A glutamate on one of the target's helices stood out in this site, because a cluster of side chains from the binder's CDR2 gathered around it. The target was a DUF4404 family protein from Motilimonas, possibly a single domain of it, and the binder was a 124-residue nanobody. All structures and binding effects here were model predictions, and experiments might show otherwise.

Target sequence: MLNKSIFESRWEATMKQIKQDLEGLHQAINHELPADECTAASLKQVAQEIHLALETGHSPQADFNQQLETELLAFSEEHPRVAQAIRNLINTLSGMGV

Starting nanobody: QVQLQESGGGLVQPGGSLRLSCAASGRTFSDYTMGWFRQAPGKGREFVASISWSGEYTDYTDSVKGRFTISRDNAKNTMYLQMNNLKPEDTATYYCARGRFFGNIYSPEGYDHWGQGTQVTVSS

Backbone model:
């Protein structure tokens, strides 16, 4: 039915946007955090888990948003590009939930 | 299993141009940052350029900015390095590499698969 085709198109656009948000986050980490990246280890783990969920066809869940909110607090004052990239990802994931 | 194969190296005069290609086998080429590194005899591998999986973000070591251009064609699973205005100091073995997911793009440790290398020699 036409509704299924529209749903599949929206899902693909949302997955593309999440991948773009992850790409921007990776760039921000490399730009703002030096070679000593221990401070971003948990953020990288969450990003990996989101990517794996997309590859296996699972919808990202609300606990990813909660984890990302925690990371946002950790970076918001000293690493503005990383913080903005986390916010972009949260916004995209929140748009899926409704 | 990912395999990477470089091509396009050779001998060129100073001021000349070469285009390197990196063909990737396997699925998921388009999910990874790719990079070019180079190694002169007796030295470690040095970052040359990187390109994000969509191509939106590129970066270069300072000595090649304005002369080298990295690009990718995800439909062909291929990455390129256009090298213009080549100088003797560009002489090296050039390696393509696939980045670890969220790896440091400037360090060899941020990459988990490497090609065999192609020689670029810039000589009078």
């Amino acid at each position: 039915m036409l509704n299924k085709s529209i749903f599949e198109s929206r899902w693909e656009a949302t997955m593309k946007q999440i991948k773009q948000d992850l790409e921007g986050l990776h760039q921000a980490i490399n730009h703002e955090l030096p070679a000593d990246e221990c401070t971003a280890a948990s953020l990288k783990q969450v990003a990996q888990e989101i990517h794996l969920a997309l590859e296996t066809g699972h919808s990202p869940q609300a606990d990813f948003n909660q984890q990302l909110e925690t990371e946002l607090l950790a970076f918001s004052e000293e690493h503005p590009r990383v913080a903005q990239a986390i916010r972009n990802l949260i916004n995209t994931l929140s748009g899926m939930g409704v | 299993q990912v395999q990477l194969q470089e091509s396009g190296g050779g001998l060129v005069q100073p001021g000349g141009s070469l285009r390197l290609s990196c063909a990737a086998s396997g699925r998921t080429f388009s999910d990874y940052t790719m990079g070019w590194f180079r190694q002169a005899p007796g030295k470690g591998r040095e970052f040359v350029a990187s390109i994000s999986w969509s191509g939106e973000y590129t970066d270069y070591t300072d000595s090649v900015k304005g002369r080298f251009t990295i690009s990718r064609d995800n439909a062909k699973n291929t990455m390129y390095l256009q090298m213009n205005n080549l100088k003797p100091e560009d002489t090296a073995t050039y390696y393509c590499a696939r980045g670890r997911f969220f790896g440091n793009i400037y360090s060899p440790e941020g990459y988990d698969h490497w090609g065999q290398g192609t020689q670029v020699t810039v000589s009078s």

Numbering ran sequentially along each chain, without an antibody numbering scheme. The glutamate was target Glu23, met by binder Ser52, Trp53, Ser54, Glu56 and Tyr57. Nearby, CDR3 laid Phe101 and Phe102 against a largely helical surface and continued past target His26 and Asn30. Every mutation below was in the binder, and each variant was built from and compared with the incumbent, the best design up to that point.

## Variant 1: positions 33, 102 and 104

Relative to the starting design, T33Q/F102Q/N104H was predicted to strongly disfavor complex formation. Binder Phe102 in CDR3 had packed against target Leu22, Leu25, His26, Ile29, Lys44 and Ala47, a mostly nonpolar pocket that a polar glutamine would probably fill poorly. Binder Thr33 and Asn104 had only grazed the target. The variant had no reliable pose, so its contacts were unknown and no single mutation could be blamed.

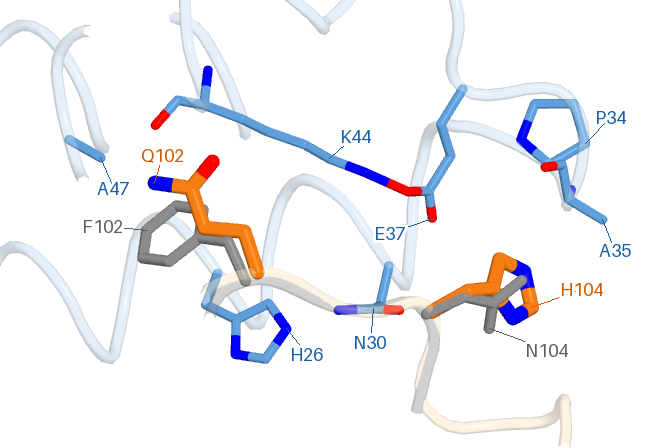
F102Q and N104H are laid onto the earlier pose near target His26, Asn30, Glu37 and Lys44, with old side chains gray, new ones orange and target residues blue. Only one of the repeated predictions is pictured each time, with dashes for its possible hydrogen bonds; the text goes by what most predictions agree on, which may be fewer bonds.

## Variant 2: positions 52, 55 and 106

S52T/G55R/Y106W versus the incumbent: much weaker predicted binding. In CDR2, binder Ser52 had hydrogen-bonded to target Glu23, with Gly55 at the fringe of the same residue. Threonine kept the hydroxyl but added a methyl group, while arginine brought bulk where there had been no side chain. Tryptophan enlarged the CDR3 ring that had rested on target Asn30. Crowding was plausible, but no dependable complex emerged to show it.

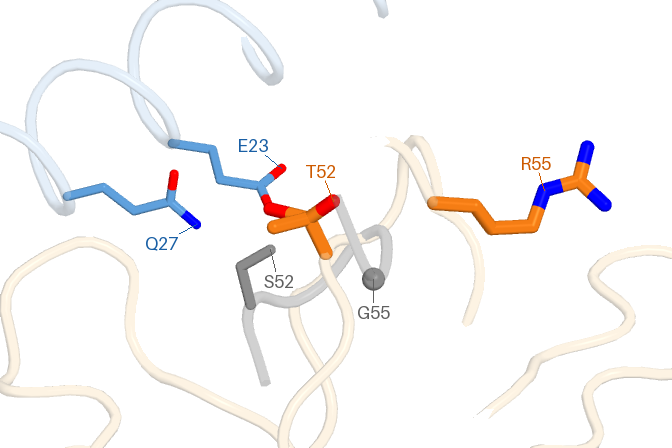
S52T and G55R are shown with target Glu23 and Gln27.

## Variant 3: positions 52, 101 and 103

S52N/F101L/G103R greatly weakened predicted binding. Besides replacing the serine at target Glu23, it removed the binder Phe101 ring from target Ala47, Gln48 and His51. Binder Gly103 had made a backbone hydrogen bond to target His26, and glycine permits close approaches and backbone angles that arginine may not. The model could not place the variant with confidence, leaving all three mutations suspect.

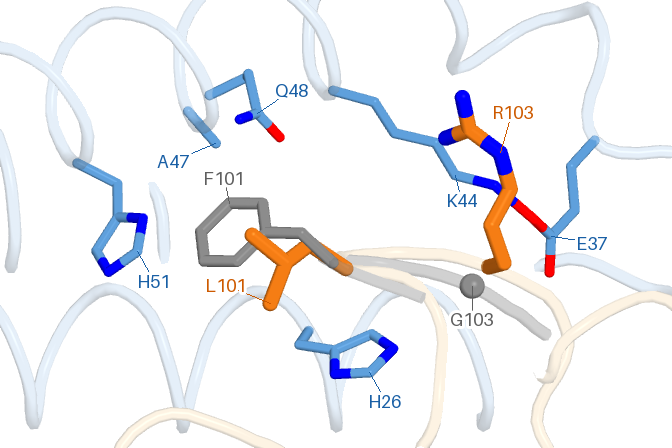
F101L and G103R are laid onto the earlier pose beside target His26, Ala47, Gln48 and His51.

## Variant 4: position 104

The N104S variant was expected to lose a great deal of affinity. Binder Asn104 in CDR3 had only brushed target Asn30, Ala35 and Glu37, yet shortening it was enough to leave the pose uncertain. Such faint contacts did not explain so large an effect.

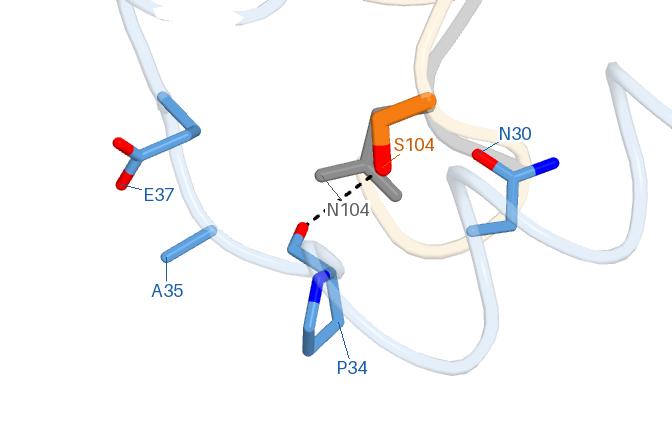
N104S is shown with target Asn30, Pro34, Ala35 and Glu37.

## Variant 5: positions 31, 55 and 57

Following D31L/G55K/Y57N, the binder was predicted to bind far less tightly. Binder Asp31 in CDR1 had touched target His51 and sat near the like charge of Glu55, which leucine should have relieved. However, lysine added bulk to the CDR2 turn, and asparagine removed the tyrosine ring lying across target Glu23, Gly24 and Gln27. With no trustworthy pose, these effects could not be separated.

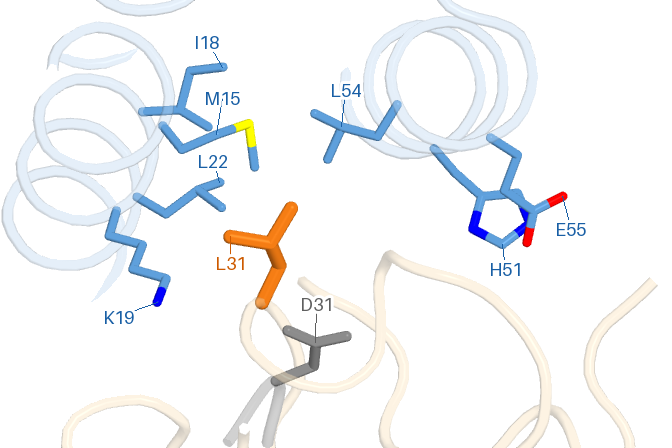
D31L is shown with target Lys19, Leu22, His51 and Glu55.

## Variant 6: positions 31, 57 and 105

Relative to the incumbent, D31T/Y57F/I105L seemed in the model to strongly disfavor complex formation. The mutations looked mild, removing a charge at binder position 31 and a hydroxyl at 57, and shifting the branch of Ile105. That CDR3 residue had packed on target Asn30 and hydrogen-bonded to it through the backbone. Leucine could in principle have done both, but no convincing pose was found, and the old contacts offered no clear cause.

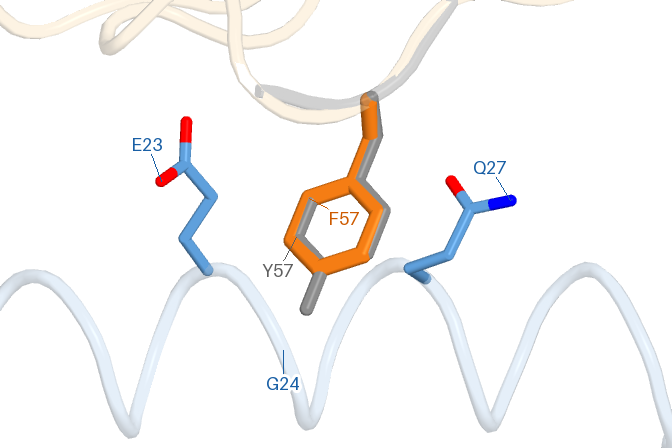
Y57F is laid onto the earlier pose against target Glu23, Gly24 and Gln27.

## Variant 7: position 106

Y106M versus the incumbent: much weaker computed binding. Binder Tyr106 had rested on target Asn30, and the methionine variant could not be placed reliably. Because this mutation came alone, it suggested that a flexible chain was a poor substitute for the flat, rigid ring.

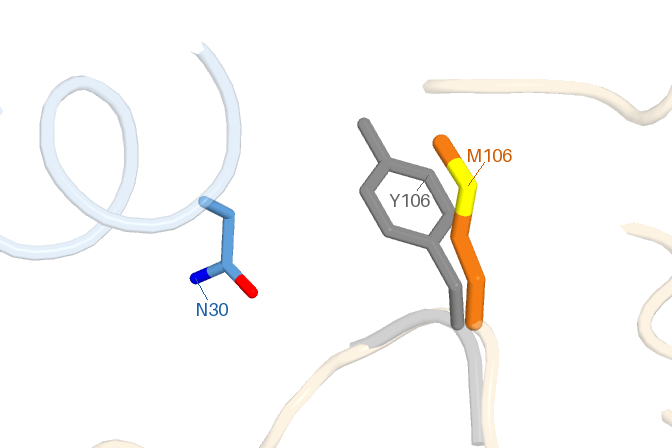
Y106M is laid onto the earlier pose next to target Asn30.

## Variant 8: position 31

D31G sharply weakened predicted binding, and the pose was again unresolved. Glycine removed the binder's negative charge near target Glu55, but also the side chain that had touched His51, and it may have loosened CDR1. Removing an apparent repulsion was therefore not enough to improve the design.

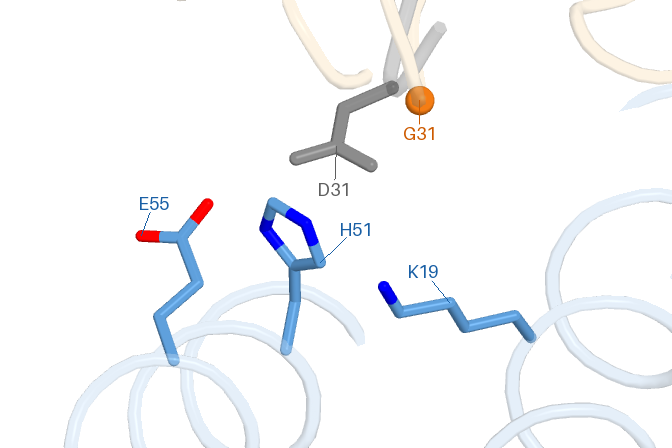
D31G is laid onto the earlier pose near target Lys19, His51 and Glu55.

## Variant 9: positions 52, 54 and 106

The S52W/S54E/Y106R variant was predicted to lose much of its affinity. Both binder serines had hydrogen-bonded to target Glu23, Ser54 through its backbone as well as its side chain. One became a large ring and the other an acid facing an acid, while arginine replaced the tyrosine on target Asn30. Each was a plausible liability, though no credible pose was available to distinguish them. The starting design remained the incumbent.

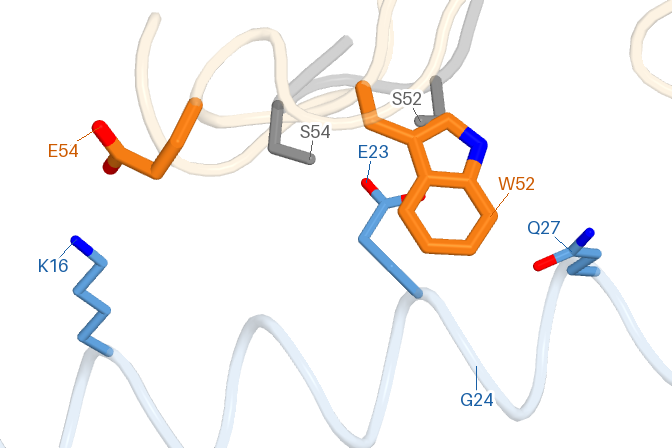
S52W and S54E are shown with target Lys16, Glu23, Gly24 and Gln27.

## Variant 10: positions 52, 55 and 105

Following S52N/G55N/I105F, the binder was expected to bind far less tightly. Two asparagines enlarged the small CDR2 residues beside target Glu23, and phenylalanine enlarged the isoleucine on target Asn30. The new contacts could not be determined. Every variant altering binder Ser52 had fared badly, although always with other mutations present.

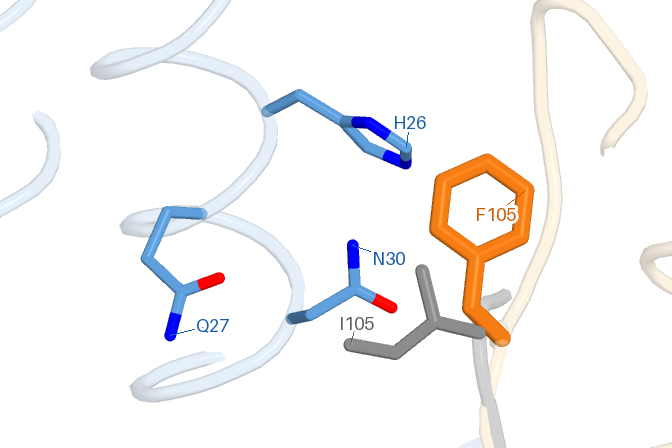
I105F is laid onto the earlier pose beside target His26, Gln27 and Asn30.

## Variant 11: position 33

Relative to the incumbent, T33D was predicted to favor complex formation. Binder Thr33 in CDR1 had scarcely reached target His26, whereas aspartate hydrogen-bonded to it. A short carboxylate is a good acceptor for a histidine NH, which probably contributed to the gain.

The effect extended to CDR3, where binder Asn104 gained a hydrogen bond to the backbone of target Pro34 and Tyr106 packed on that proline. One added bond may thus have helped seat a neighboring loop. T33D was carried forward in the new incumbent.

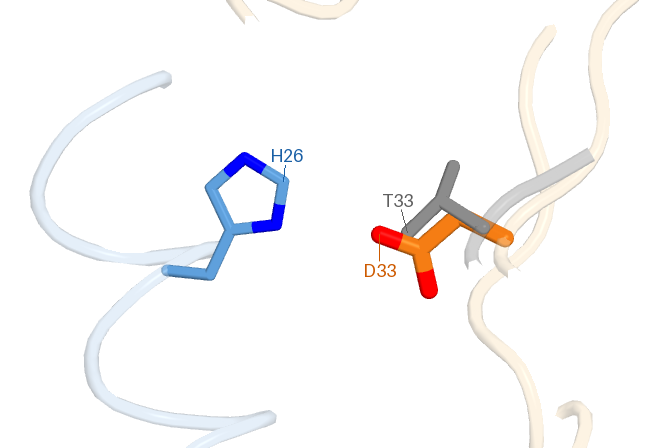
T33D is shown with target His26.

## Variant 12: position 101

F101W versus the new incumbent: weaker predicted binding. Binder Phe101 had packed on target Ala47, Gln48 and His51. Tryptophan retained the latter two and reached Leu22, but lost Ala47. The larger ring apparently sat differently, and its extra surface brought no net benefit. Phenylalanine stayed.

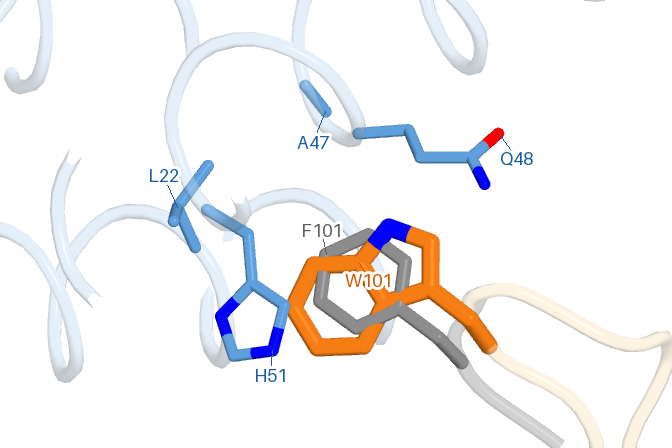
F101W is shown with target Leu22, Ala47, Gln48 and His51.

## Variant 13: position 106

Y106A weakened modelled binding. Binder Tyr106 had covered target Asn30 and Pro34, while alanine made no consistent contact. Binder Asn104 also lost its hydrogen bond to the Pro34 backbone, and new packing of Ile105 on target His26 did not compensate. Together with Y106M, this suggested that the ring helped hold this end of CDR3 in place. Tyrosine was kept.

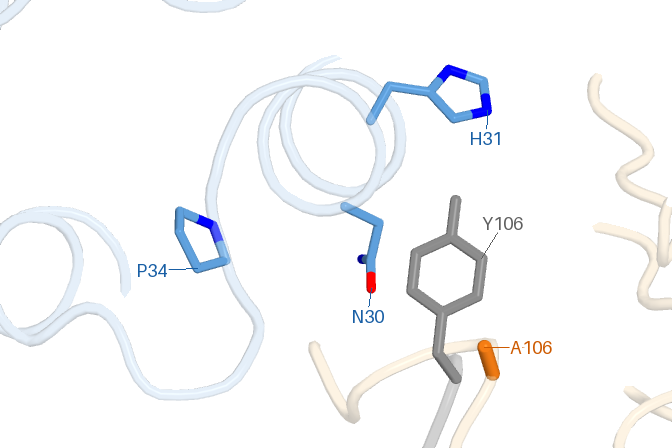
Y106A is shown with target Asn30, His31 and Pro34.

## Variant 14: positions 31, 53 and 56

The D31E/W53Y/E56R variant was predicted to gain affinity. Binder Glu56 had placed a negative charge near target Glu23, whereas arginine formed a salt bridge with it and packed on target Gln20. Binder Tyr53 still packed on Glu23, but traded tryptophan's backbone hydrogen bond to that residue for a hydrogen bond to the backbone of target Lys19.

In the incumbent, binder Asp31 had formed a salt bridge with target Lys19. Glutamate lost it and remained near the like charge of target Glu55. The charge reversal at 56 was the most appealing explanation for the gain, but no variant isolated it. All three mutations joined T33D in the new incumbent.

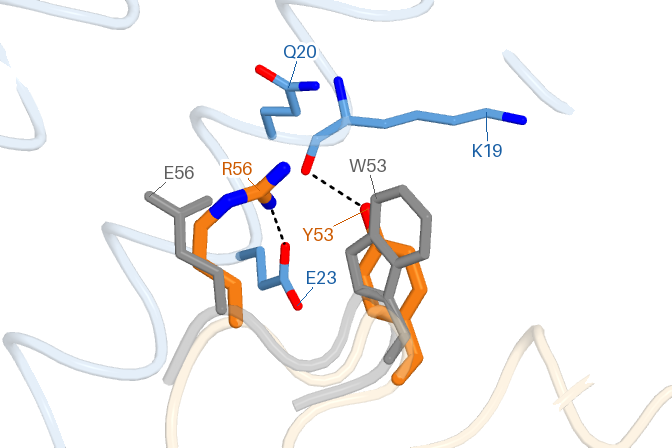
W53Y and E56R are shown with target Lys19, Gln20 and Glu23.

## Variant 15: positions 54, 55 and 104

Following S54I/G55R/N104H, the binder was predicted to bind far less tightly than that incumbent. Isoleucine removed a hydroxyl that had bonded to target Glu23, and arginine again replaced binder Gly55. Binder Asn104 by now hydrogen-bonded to both target Glu37 and the Pro34 backbone, a geometry histidine might not reproduce. The pose was too uncertain to tell which mattered, and the mutations were dropped.

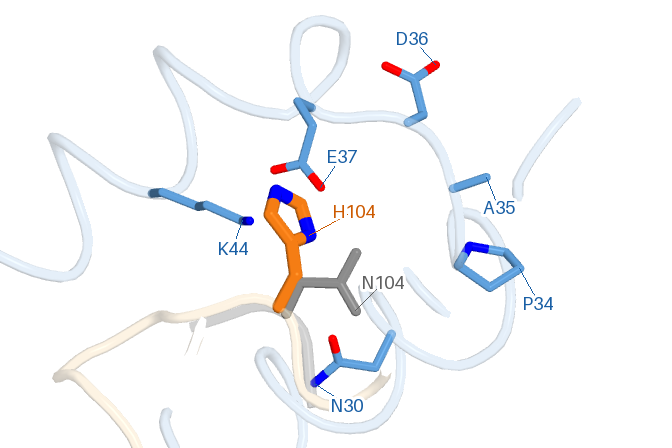
N104H is laid onto the earlier pose near target Asn30, Pro34, Ala35 and Glu37.

## Variant 16: positions 102, 103 and 106

Relative to the incumbent, F102Y/G103Q/Y106D was computed to strongly disfavor complex formation. Tyrosine added a hydroxyl to the ring in the target's nonpolar pocket, and glutamine replaced the glycine bonded to target His26. Aspartate removed the ring covering target Asn30 and Pro34. Any of these could have unseated CDR3, but the model gave no firm pose, and the incumbent stood.

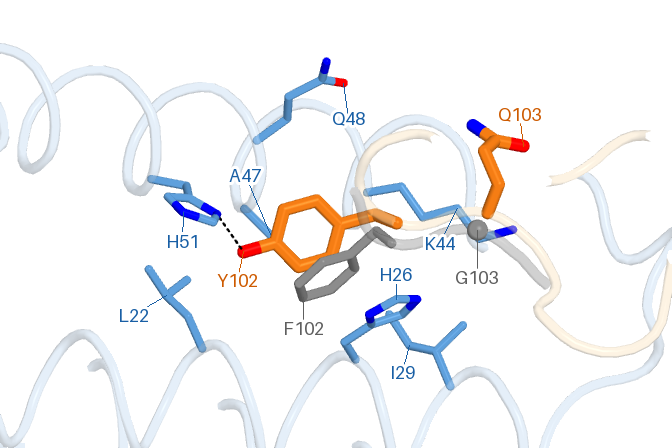
F102Y and G103Q are shown with target Leu22, His26, Ile29, Lys44 and Ala47.

## The resulting design and its target

The best design overall was variant 14, carrying D31E/T33D/W53Y/E56R. Its interface was modelled with confidence, and its predicted binding was far better than that of the start.

Final nanobody: QVQLQESGGGLVQPGGSLRLSCAASGRTFSEYDMGWFRQAPGKGREFVASISYSGRYTDYTDSVKGRFTISRDNAKNTMYLQMNNLKPEDTATYYCARGRFFGNIYSPEGYDHWGQGTQVTVSS

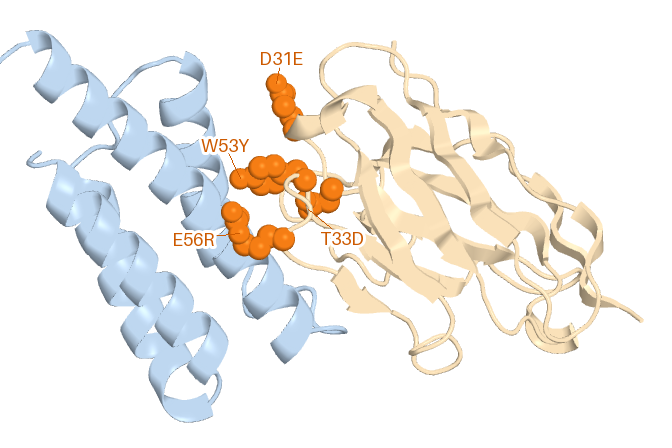
The whole final complex is shown with the target pale blue, the binder pale orange and the side chains that differ from the start as orange spheres.

Around target Glu23, the predictions favored small hydroxyl donors at binder positions 52 and 54, tyrosines at 53 and 57, and a positive charge at 56, though these were only tested in combinations. At target His26 they favored a short acceptor, binder Asp33, the one improvement traced to a single mutation, alongside the backbone of Gly103.

In CDR3, the favored design kept Phe102 in the pocket lined by target Leu22, Leu25 and Ile29, with phenylalanine preferred to tryptophan at 101. Binder Asn104, Ile105 and Tyr106 supplied an amide, a branched chain and a ring for the stretch from target Asn30 to Glu37.

The predictions argued against shortening binder Asn104, removing the ring at 106 or stripping position 31 to glycine. More tentatively, since the evidence came from combined mutations, they discouraged enlarging Ser52, Ser54, Gly55 or Gly103 and adding polarity at 102.